# Fitting a nanobody around a helix glutamate

A glutamate juts from a helix of our target, a nuclear transport factor 2 family protein from Xanthomonadaceae, and the starting nanobody closes on it with two loops. Every structure and binding outcome here comes from computation, with no experiment behind it.

Target sequence: MSAVPLPSRHSETKLRRLNSEYVEAFLNSDVDWYERHLASDFRCILPDGSLIDRARFLAETRQAAGMKAFDVEDVTVQFEGDTAIVQARTVYEKADGGRGQSLYTDVWIGRDGRWQALLAHITAVSAGS

Starting nanobody: QVQLVESGGGLVQAGGSLRLSCAASGFTFSKKAMHWYRQAPGKEREWVAAIYTLGGATHYADSVKGRFTISRDNAKNTVYLQMNSLKPEDTAVYYCNVKLVDEEGTLRSYWGQGTQVTVSA

The predicted pose of the binder on its target:
């Protein structure tokens, strides 16, 4: 007698909090948070198409290479076994006063008893307005 | 309980200067990036400046670069906006802002009540 585990509201709630914390850590250049939550094999695909590894991502975070204030909208979470896919849209104000947008897909994996960020993929979107 | 209280606004002639202050409480101020926004009558709130915690890195909207300086005093839990060479188009209510993850796990913006800056021609 056993039940197949289904994604629970606690799991989705956990991933939504992790996504919020990821964004907060980015806004605050919180390298310690990333060292605790990025997988050892984490990679990030930047809007220009370049691929950077964990070490490079942490180094850039330490430099506080800084992004203007932004908001995250339309967060979705999908589960498949020990993998969670978080997608969202960032909306930010450009220096010229116009609006910018990007979409991201982050892959989280259950590893070593905790969720770890495995991959971030950011796509720049041409804002029509 | 997060609180942000702006002060230092007023009426000033074009070309003049003002220094805004934002007293913050209810969170670990020294660990959080702080922002200034402004809202002119009939317009959307727009971002003005940010100051990060690490090294005090600062960023500015193009419309204010070279005229405005953001700074912080972590001992006083206060962020400042020094506004020089003010123009009539700088007239707005200025707001201090921080983004924090709340107890429900939601990233949320916190705002002060704002302080009015009016720049006469």
């Amino acid at each position: 007698m056993s039940a197949v585990p289904l994604p629970s509201r606690h799991s989705e709630t956990k991933l939504r909090r992790l996504n919020s914390e990821y964004v907060e850590a980015f806004l605050n250049s919180d390298v310690d948070w990333y060292e605790r939550h990025l997988a050892s094999d984490f990679r990030c695909i930047l809007p220009d198409g370049s691929l950077i590894d964990r070490a490079r991502f942490l180094a850039e975070t330490r430099q506080a290479a800084g992004m203007k204030a932004f908001d995250v909208e339309d967060v979705t979470v999908q589960f498949e076994g020990d993998t969670a896919i978080v997608q969202a849209r960032t909306v930010y104000e450009k220096a010229d006063g116009g609006r910018g947008q990007s979409l991201y897909t982050d892959v989280w994996i259950g590893r070593d008893g905790r969720w770890q960020a495995l991959l971030a993929h950011i796509t720049a979107v041409s804002a029509g307005s | 309980q997060v609180q942000l209280v702006e002060s230092g606004g007023g009426l000033v002639q074009a070309g003049g200067s003002l220094r805004l202050s934002c007293a913050a409480s209810g969170f670990t101020f020294s660990k959080k990036a702080m922002h200034w926004y402004r809202q002119a009558p009939g317009k959307e709130r727009e971002w003005v400046a940010a100051i990060y915690t690490l090294g005090g890195a600062t960023h500015y909207a193009d419309s204010v670069k070279g005229r405005f300086t953001i700074s912080r005093d972590n001992a006083k839990n206060t962020v400042y906006l020094q506004m020089n060479s003010l123009k009539p188009e700088d007239t707005a209510v200025y707001y201090c802002n921080v983004k924090l993850v709340d107890e429900e796990g939601t990233l949320r913006s916190y705002w002060g009540q704002g302080t009015q800056v009016t720049v006469s021609a």

Numbering is sequential along each chain, without an antibody scheme. The glutamate is target E24, which forms a salt bridge with binder K32 in CDR1 and touches V101 and L107 in CDR3. CDR2 lies near target A64, while the framework reaches target A69 and A95. Each variant mutates the incumbent, the best binder so far.

## CDR3 and its neighbors along the helix

In the presence of L100G/G105A, predicted binding is greatly diminished. Binder L100 originally grazes target E24, and the backbone of G105 hydrogen-bonds to target S20. The variant has no reliable placement on the target. Glycine allows backbone shapes that alanine resists, so removing one and adding another may reshape CDR3.

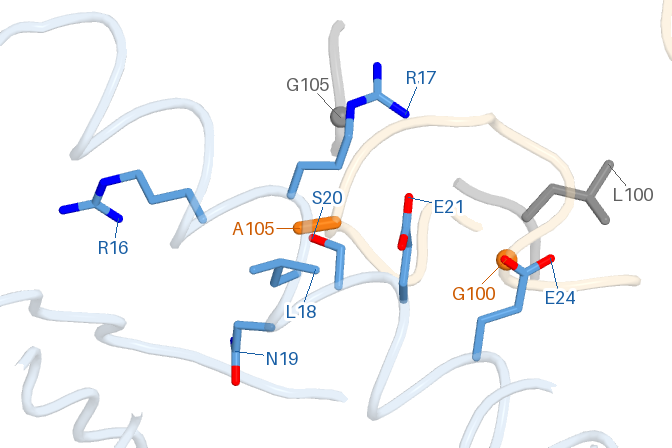
G105A and L100G overlaid on the incumbent's pose near target S20 and E24, with old side chains gray, new ones orange and target residues blue. The close-ups each come from a single predicted structure, whose polar contacts are dashed; a bond that most other predictions lack is treated as absent in the text.

Y52N/V101L/G105N is predicted to underperform the incumbent badly. Binder Y52 rests on target A64 and hydrogen-bonds to the M67 backbone, while V101 nestles against target S20, E21 and E24. With both replaced and G105 gone again, the pose becomes uncertain, and no single mutation can be blamed.

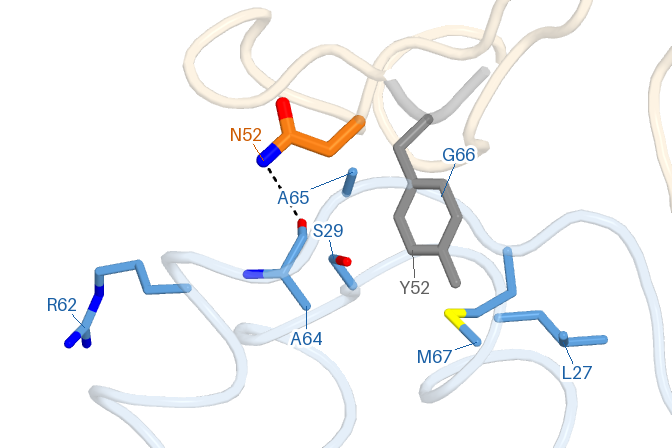
Y52N beside target A64 and M67.

A33E/L54D/E104N is a large computed regression. In the incumbent, the backbone of A33 hydrogen-bonds to target N28, L54 leans on target S29, and E104 brushes target R17. No dependable pose emerges. A backbone bond draws the chains close, so a long, charged glutamate may not fit at 33.

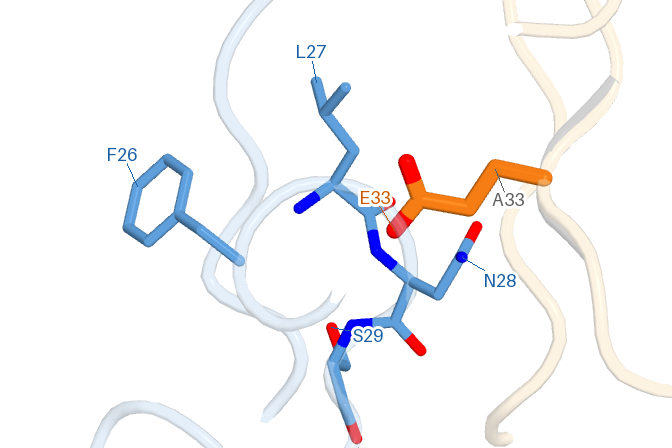
A33E overlaid on the incumbent's pose near target L27, N28 and S29.

With K32L/D102Y/L107T, modelled binding falls sharply. Leucine cannot replace binder K32 in its salt bridge to target E24, and threonine offers less nonpolar surface than L107 lays against target S20, V23 and E24. Binder D102 bonds to target R17 through the backbone, so tyrosine's effect is harder to judge. The variant cannot be placed with confidence.

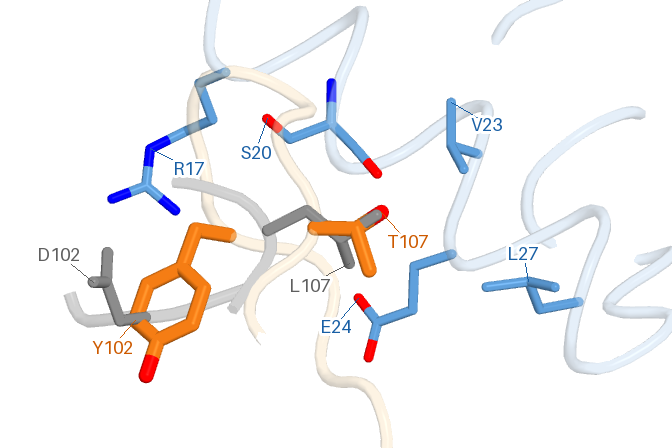
L107T and D102Y overlaid on the incumbent's pose near target R17, V23 and E24.

A33S/L107I/S109D underperforms the incumbent in the prediction, and it docks differently. Binder residue 33 trades its bond to target N28 for bonds to D71. Residue 107 leaves the helix for target V91, R99 and G100. Residue 109, formerly just touching target D71, forms a salt bridge with target R99 but sits near the like-charged E93. These new contacts apparently do not repay the loss of the original arrangement.

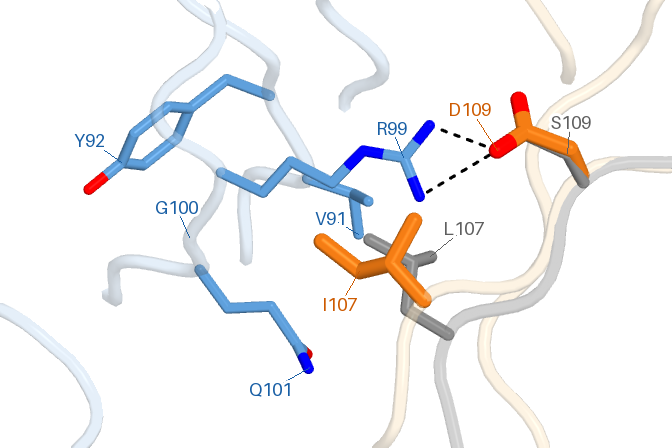
L107I and S109D near target V91, R99 and G100, with the old binder overlaid on the new pose.

## Where CDR1 and CDR2 meet the target

K32R/Y52V is a predicted improvement and becomes the incumbent. Arginine keeps the salt bridge to target E24. Valine still rests on target A64, though it gives up tyrosine's hydrogen bond to M67. A compact hydrophobic group may suit this spot better than a ring, but either mutation could supply the gain.

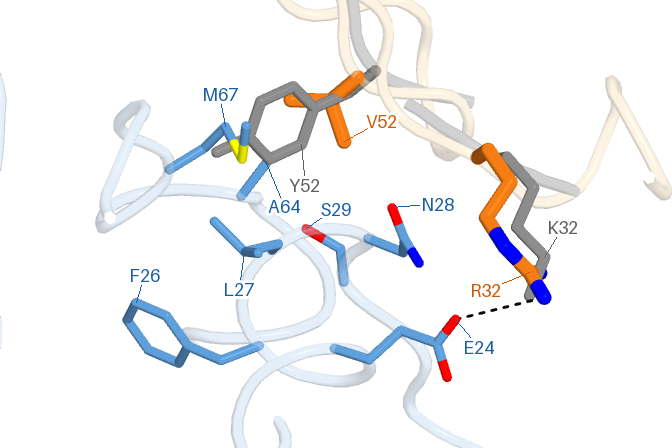
Y52V and K32R near target E24, A64 and M67.

Under R32K/V52Y/T53S, predicted binding is diminished. Lysine holds target E24 and also touches N28, tyrosine sits on target A64 without its former hydrogen bond, and serine skims target N28 as threonine did. This largely undoes the previous step, so the incumbent keeps R32 and V52.

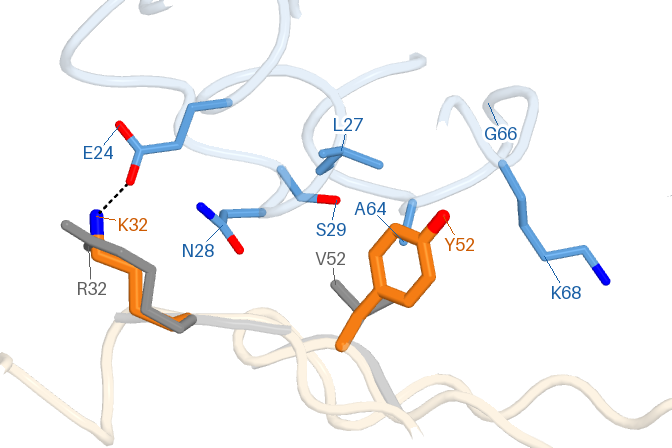
V52Y and R32K near target E24, N28 and A64.

G55D/L100A is computed to fall far short of the incumbent. Binder residue 55 goes from no steady contact to a light touch on target R62, and residue 100 grazes target E24 as before. Elsewhere, binder V52 slides from target A64 to A65, and H59 settles against target A65 and G66. The damage may lie in this shifted seating, which either mutation could cause.

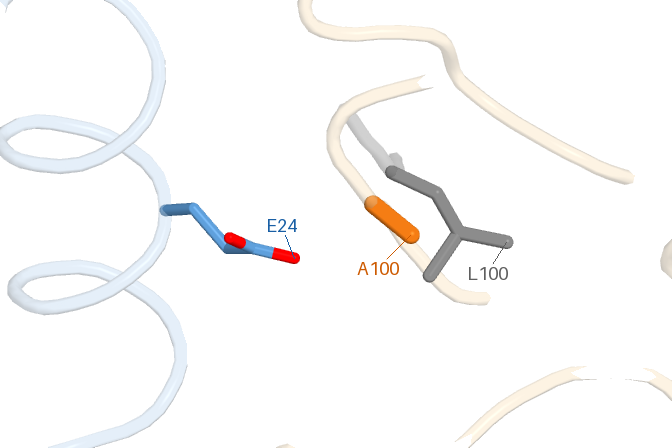
L100A beside target E24.

K31R/A33L/L100N is a steep predicted regression, with no trustworthy pose. Binder K31 and L100 make only glancing contacts, with target N28 and E24 respectively. Leucine at 33 may crowd the backbone bond to target N28, while polar asparagine at 100 could disturb the base of CDR3.

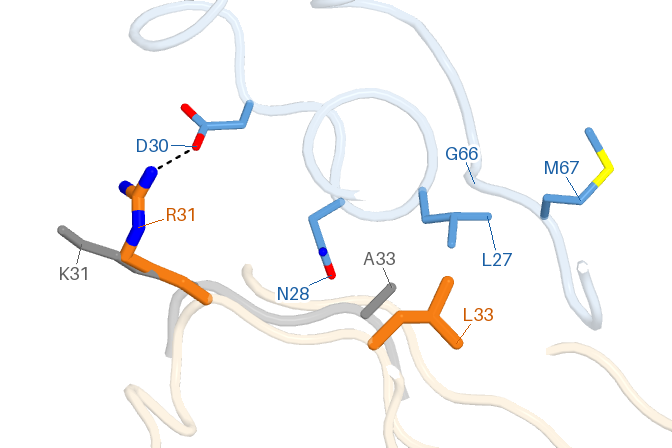
A33L and K31R near target L27, N28 and D30.

With A33Y/L107S, expected binding drops heavily and the docking is again unresolved. Tyrosine puts a ring where binder A33 approaches target N28, and serine removes the hydrophobic cover that L107 gives target V23 and E24. Crowding at one site and lost packing at the other are both plausible.

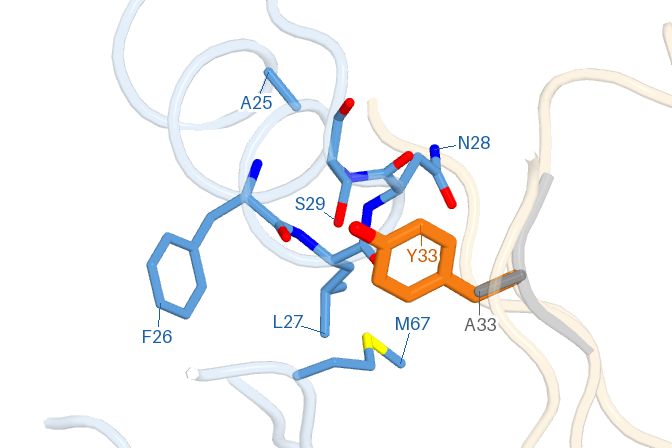
A33Y overlaid on the incumbent's pose near target L27, N28 and M67.

L54F/L100P/D102T trails the incumbent by a wide computed margin and finds no settled position. Binder L54 only skims target S29 and R62, L100 grazes target E24, and D102 has its backbone bond to target R17. Proline restricts the backbone and lacks an amide hydrogen, so it may distort CDR3.

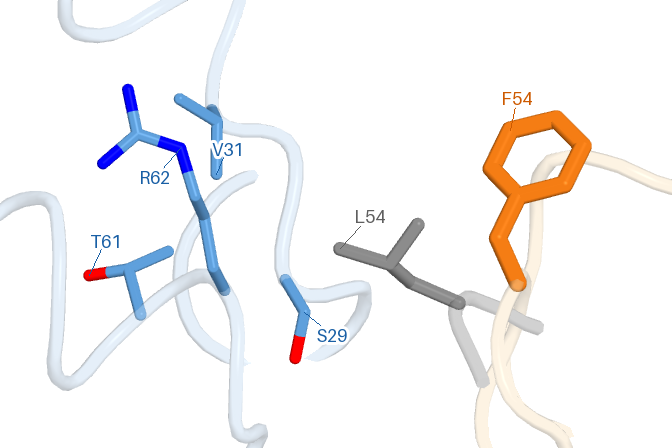
L54F overlaid on the incumbent's pose near target S29 and R62.

## The target loop from A64 to A69 and its surroundings

R32N/H35W/H59V marks a large step backward in the prediction. Asparagine removes the charge that pairs with target E24, tryptophan adds bulk where binder H35 already meets target A69, and valine replaces a faint contact with target A64. The pose is too uncertain to show which matters.

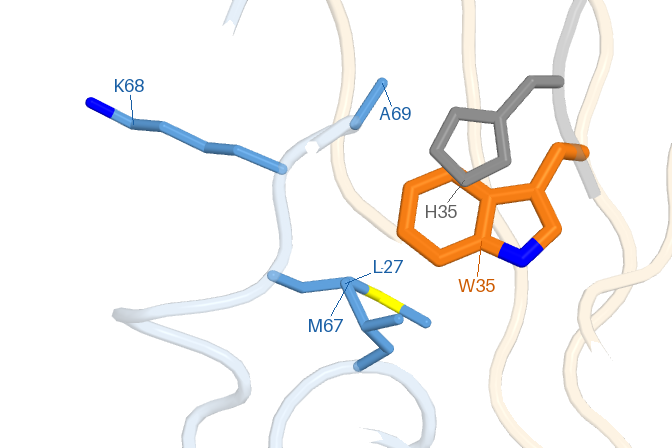
H35W near target K68 and A69.

In the presence of V52W/E104S, modelled binding is much weaker. Tryptophan extends valine's contact with target A64 to S29 and M67, while binder residue 104 still just brushes target R17. The contacts do not explain the loss, though the large ring may strain the fit.

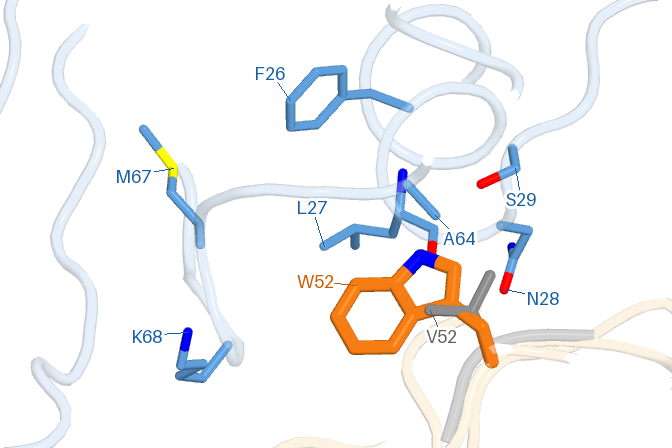
V52W among target S29, A64 and M67.

V52Y/V101I/S109D is predicted to perform far below the incumbent and lacks a credible pose. Besides restoring a ring beside target A64, it enlarges binder V101, which fits against target S20, E21 and E24 and has a backbone bond to E24. It also puts an acid where binder S109 grazes target D71, inviting repulsion.

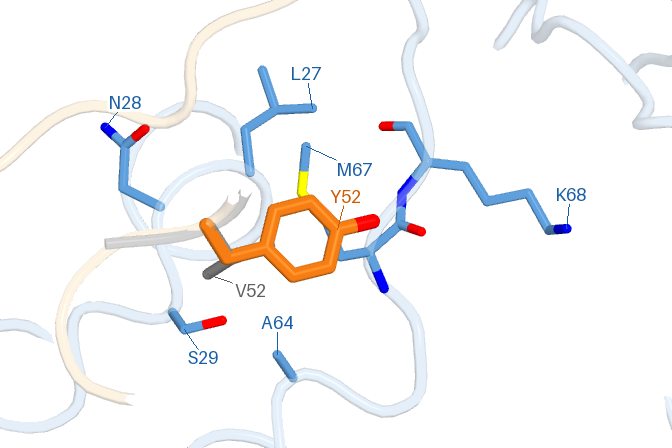
V52Y overlaid on the incumbent's pose near target A64, M67 and K68.

R32K/T53P/G55D is a computed improvement and takes over as incumbent. Lysine maintains the salt bridge to target E24. Proline sits against target N28, which threonine hardly reached, and may also stiffen CDR2. Aspartate adds light contacts with target R62, Q63 and A64. G55D is thus tolerable here, which casts suspicion on L100A in their earlier pairing.

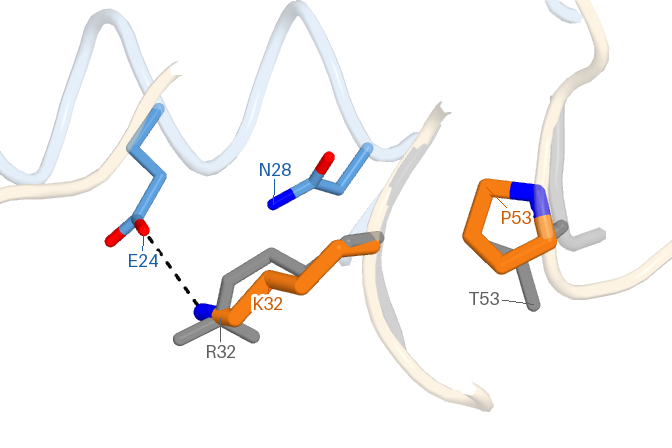
R32K and T53P near target E24 and N28.

With V52I/L54G/A57G, predicted binding is enhanced, and all three mutations are kept. Binder V52 now touches target A64 and M67, whereas isoleucine touches A64 and K68. Residues 54 and 57 have no steady target contact before or after. The slightly longer side chain may fit better, or the glycines may ease the CDR2 turn.

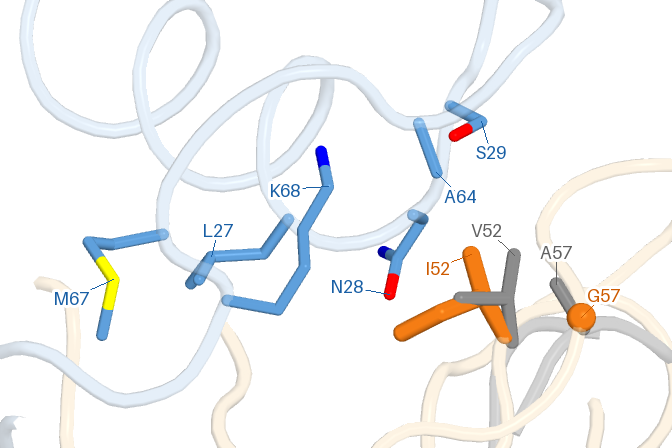
V52I and A57G near target A64, M67 and K68.

## The whole interface

That variant is the overall best, with a confidently modelled interface and predicted binding far better than the start. Its net changes, Y52I/T53P/L54G/G55D/A57G, all lie in CDR2.

Final nanobody: QVQLVESGGGLVQAGGSLRLSCAASGFTFSKKAMHWYRQAPGKEREWVAAIIPGDGGTHYADSVKGRFTISRDNAKNTVYLQMNSLKPEDTAVYYCNVKLVDEEGTLRSYWGQGTQVTVSA

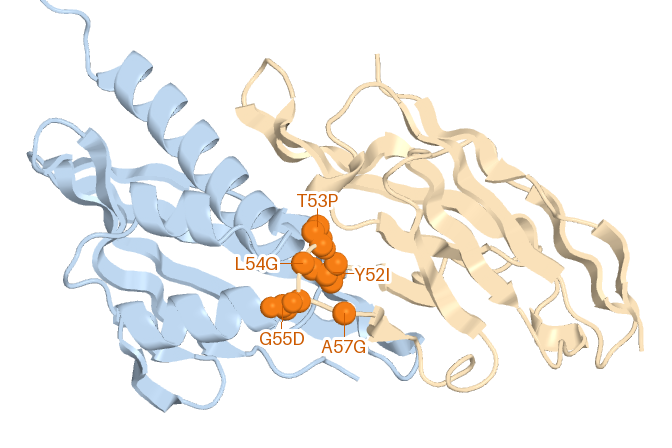
The final complex, target pale blue and binder pale orange, with side chains that differ from the start as orange spheres.

## What this target wants

Along the helix, the predictions favor a positive side chain at binder position 32, lysine or arginine, to pair with target E24. They favor keeping V101 and L107 as hydrophobic cover, and G105 for its backbone bond to target S20. Small A33 bonds to target N28, and binder E103 makes a backbone bond to target R17. Binder L100 hardly touches the target, yet every variant replacing it fares much worse, suggesting a structural role.

In CDR2, the favored combination is a branched aliphatic residue at 52 against target A64, proline at 53 against target N28, and glycines at 54 and 57 around D55. Further support comes from binder K99 pairing with target D71, binder E44 with target R99, H35 and W47 resting on target A69, and D62 on target A95 and D96. These positions are untested apart from H35.

The predictions discourage larger residues at 33 and 35, aromatic rings at 52, loss of charge at 32, small polar residues at 107, an acid at 109 and changes to the CDR3 turn. Because the mutations always come in groups, these preferences are inferred from combinations.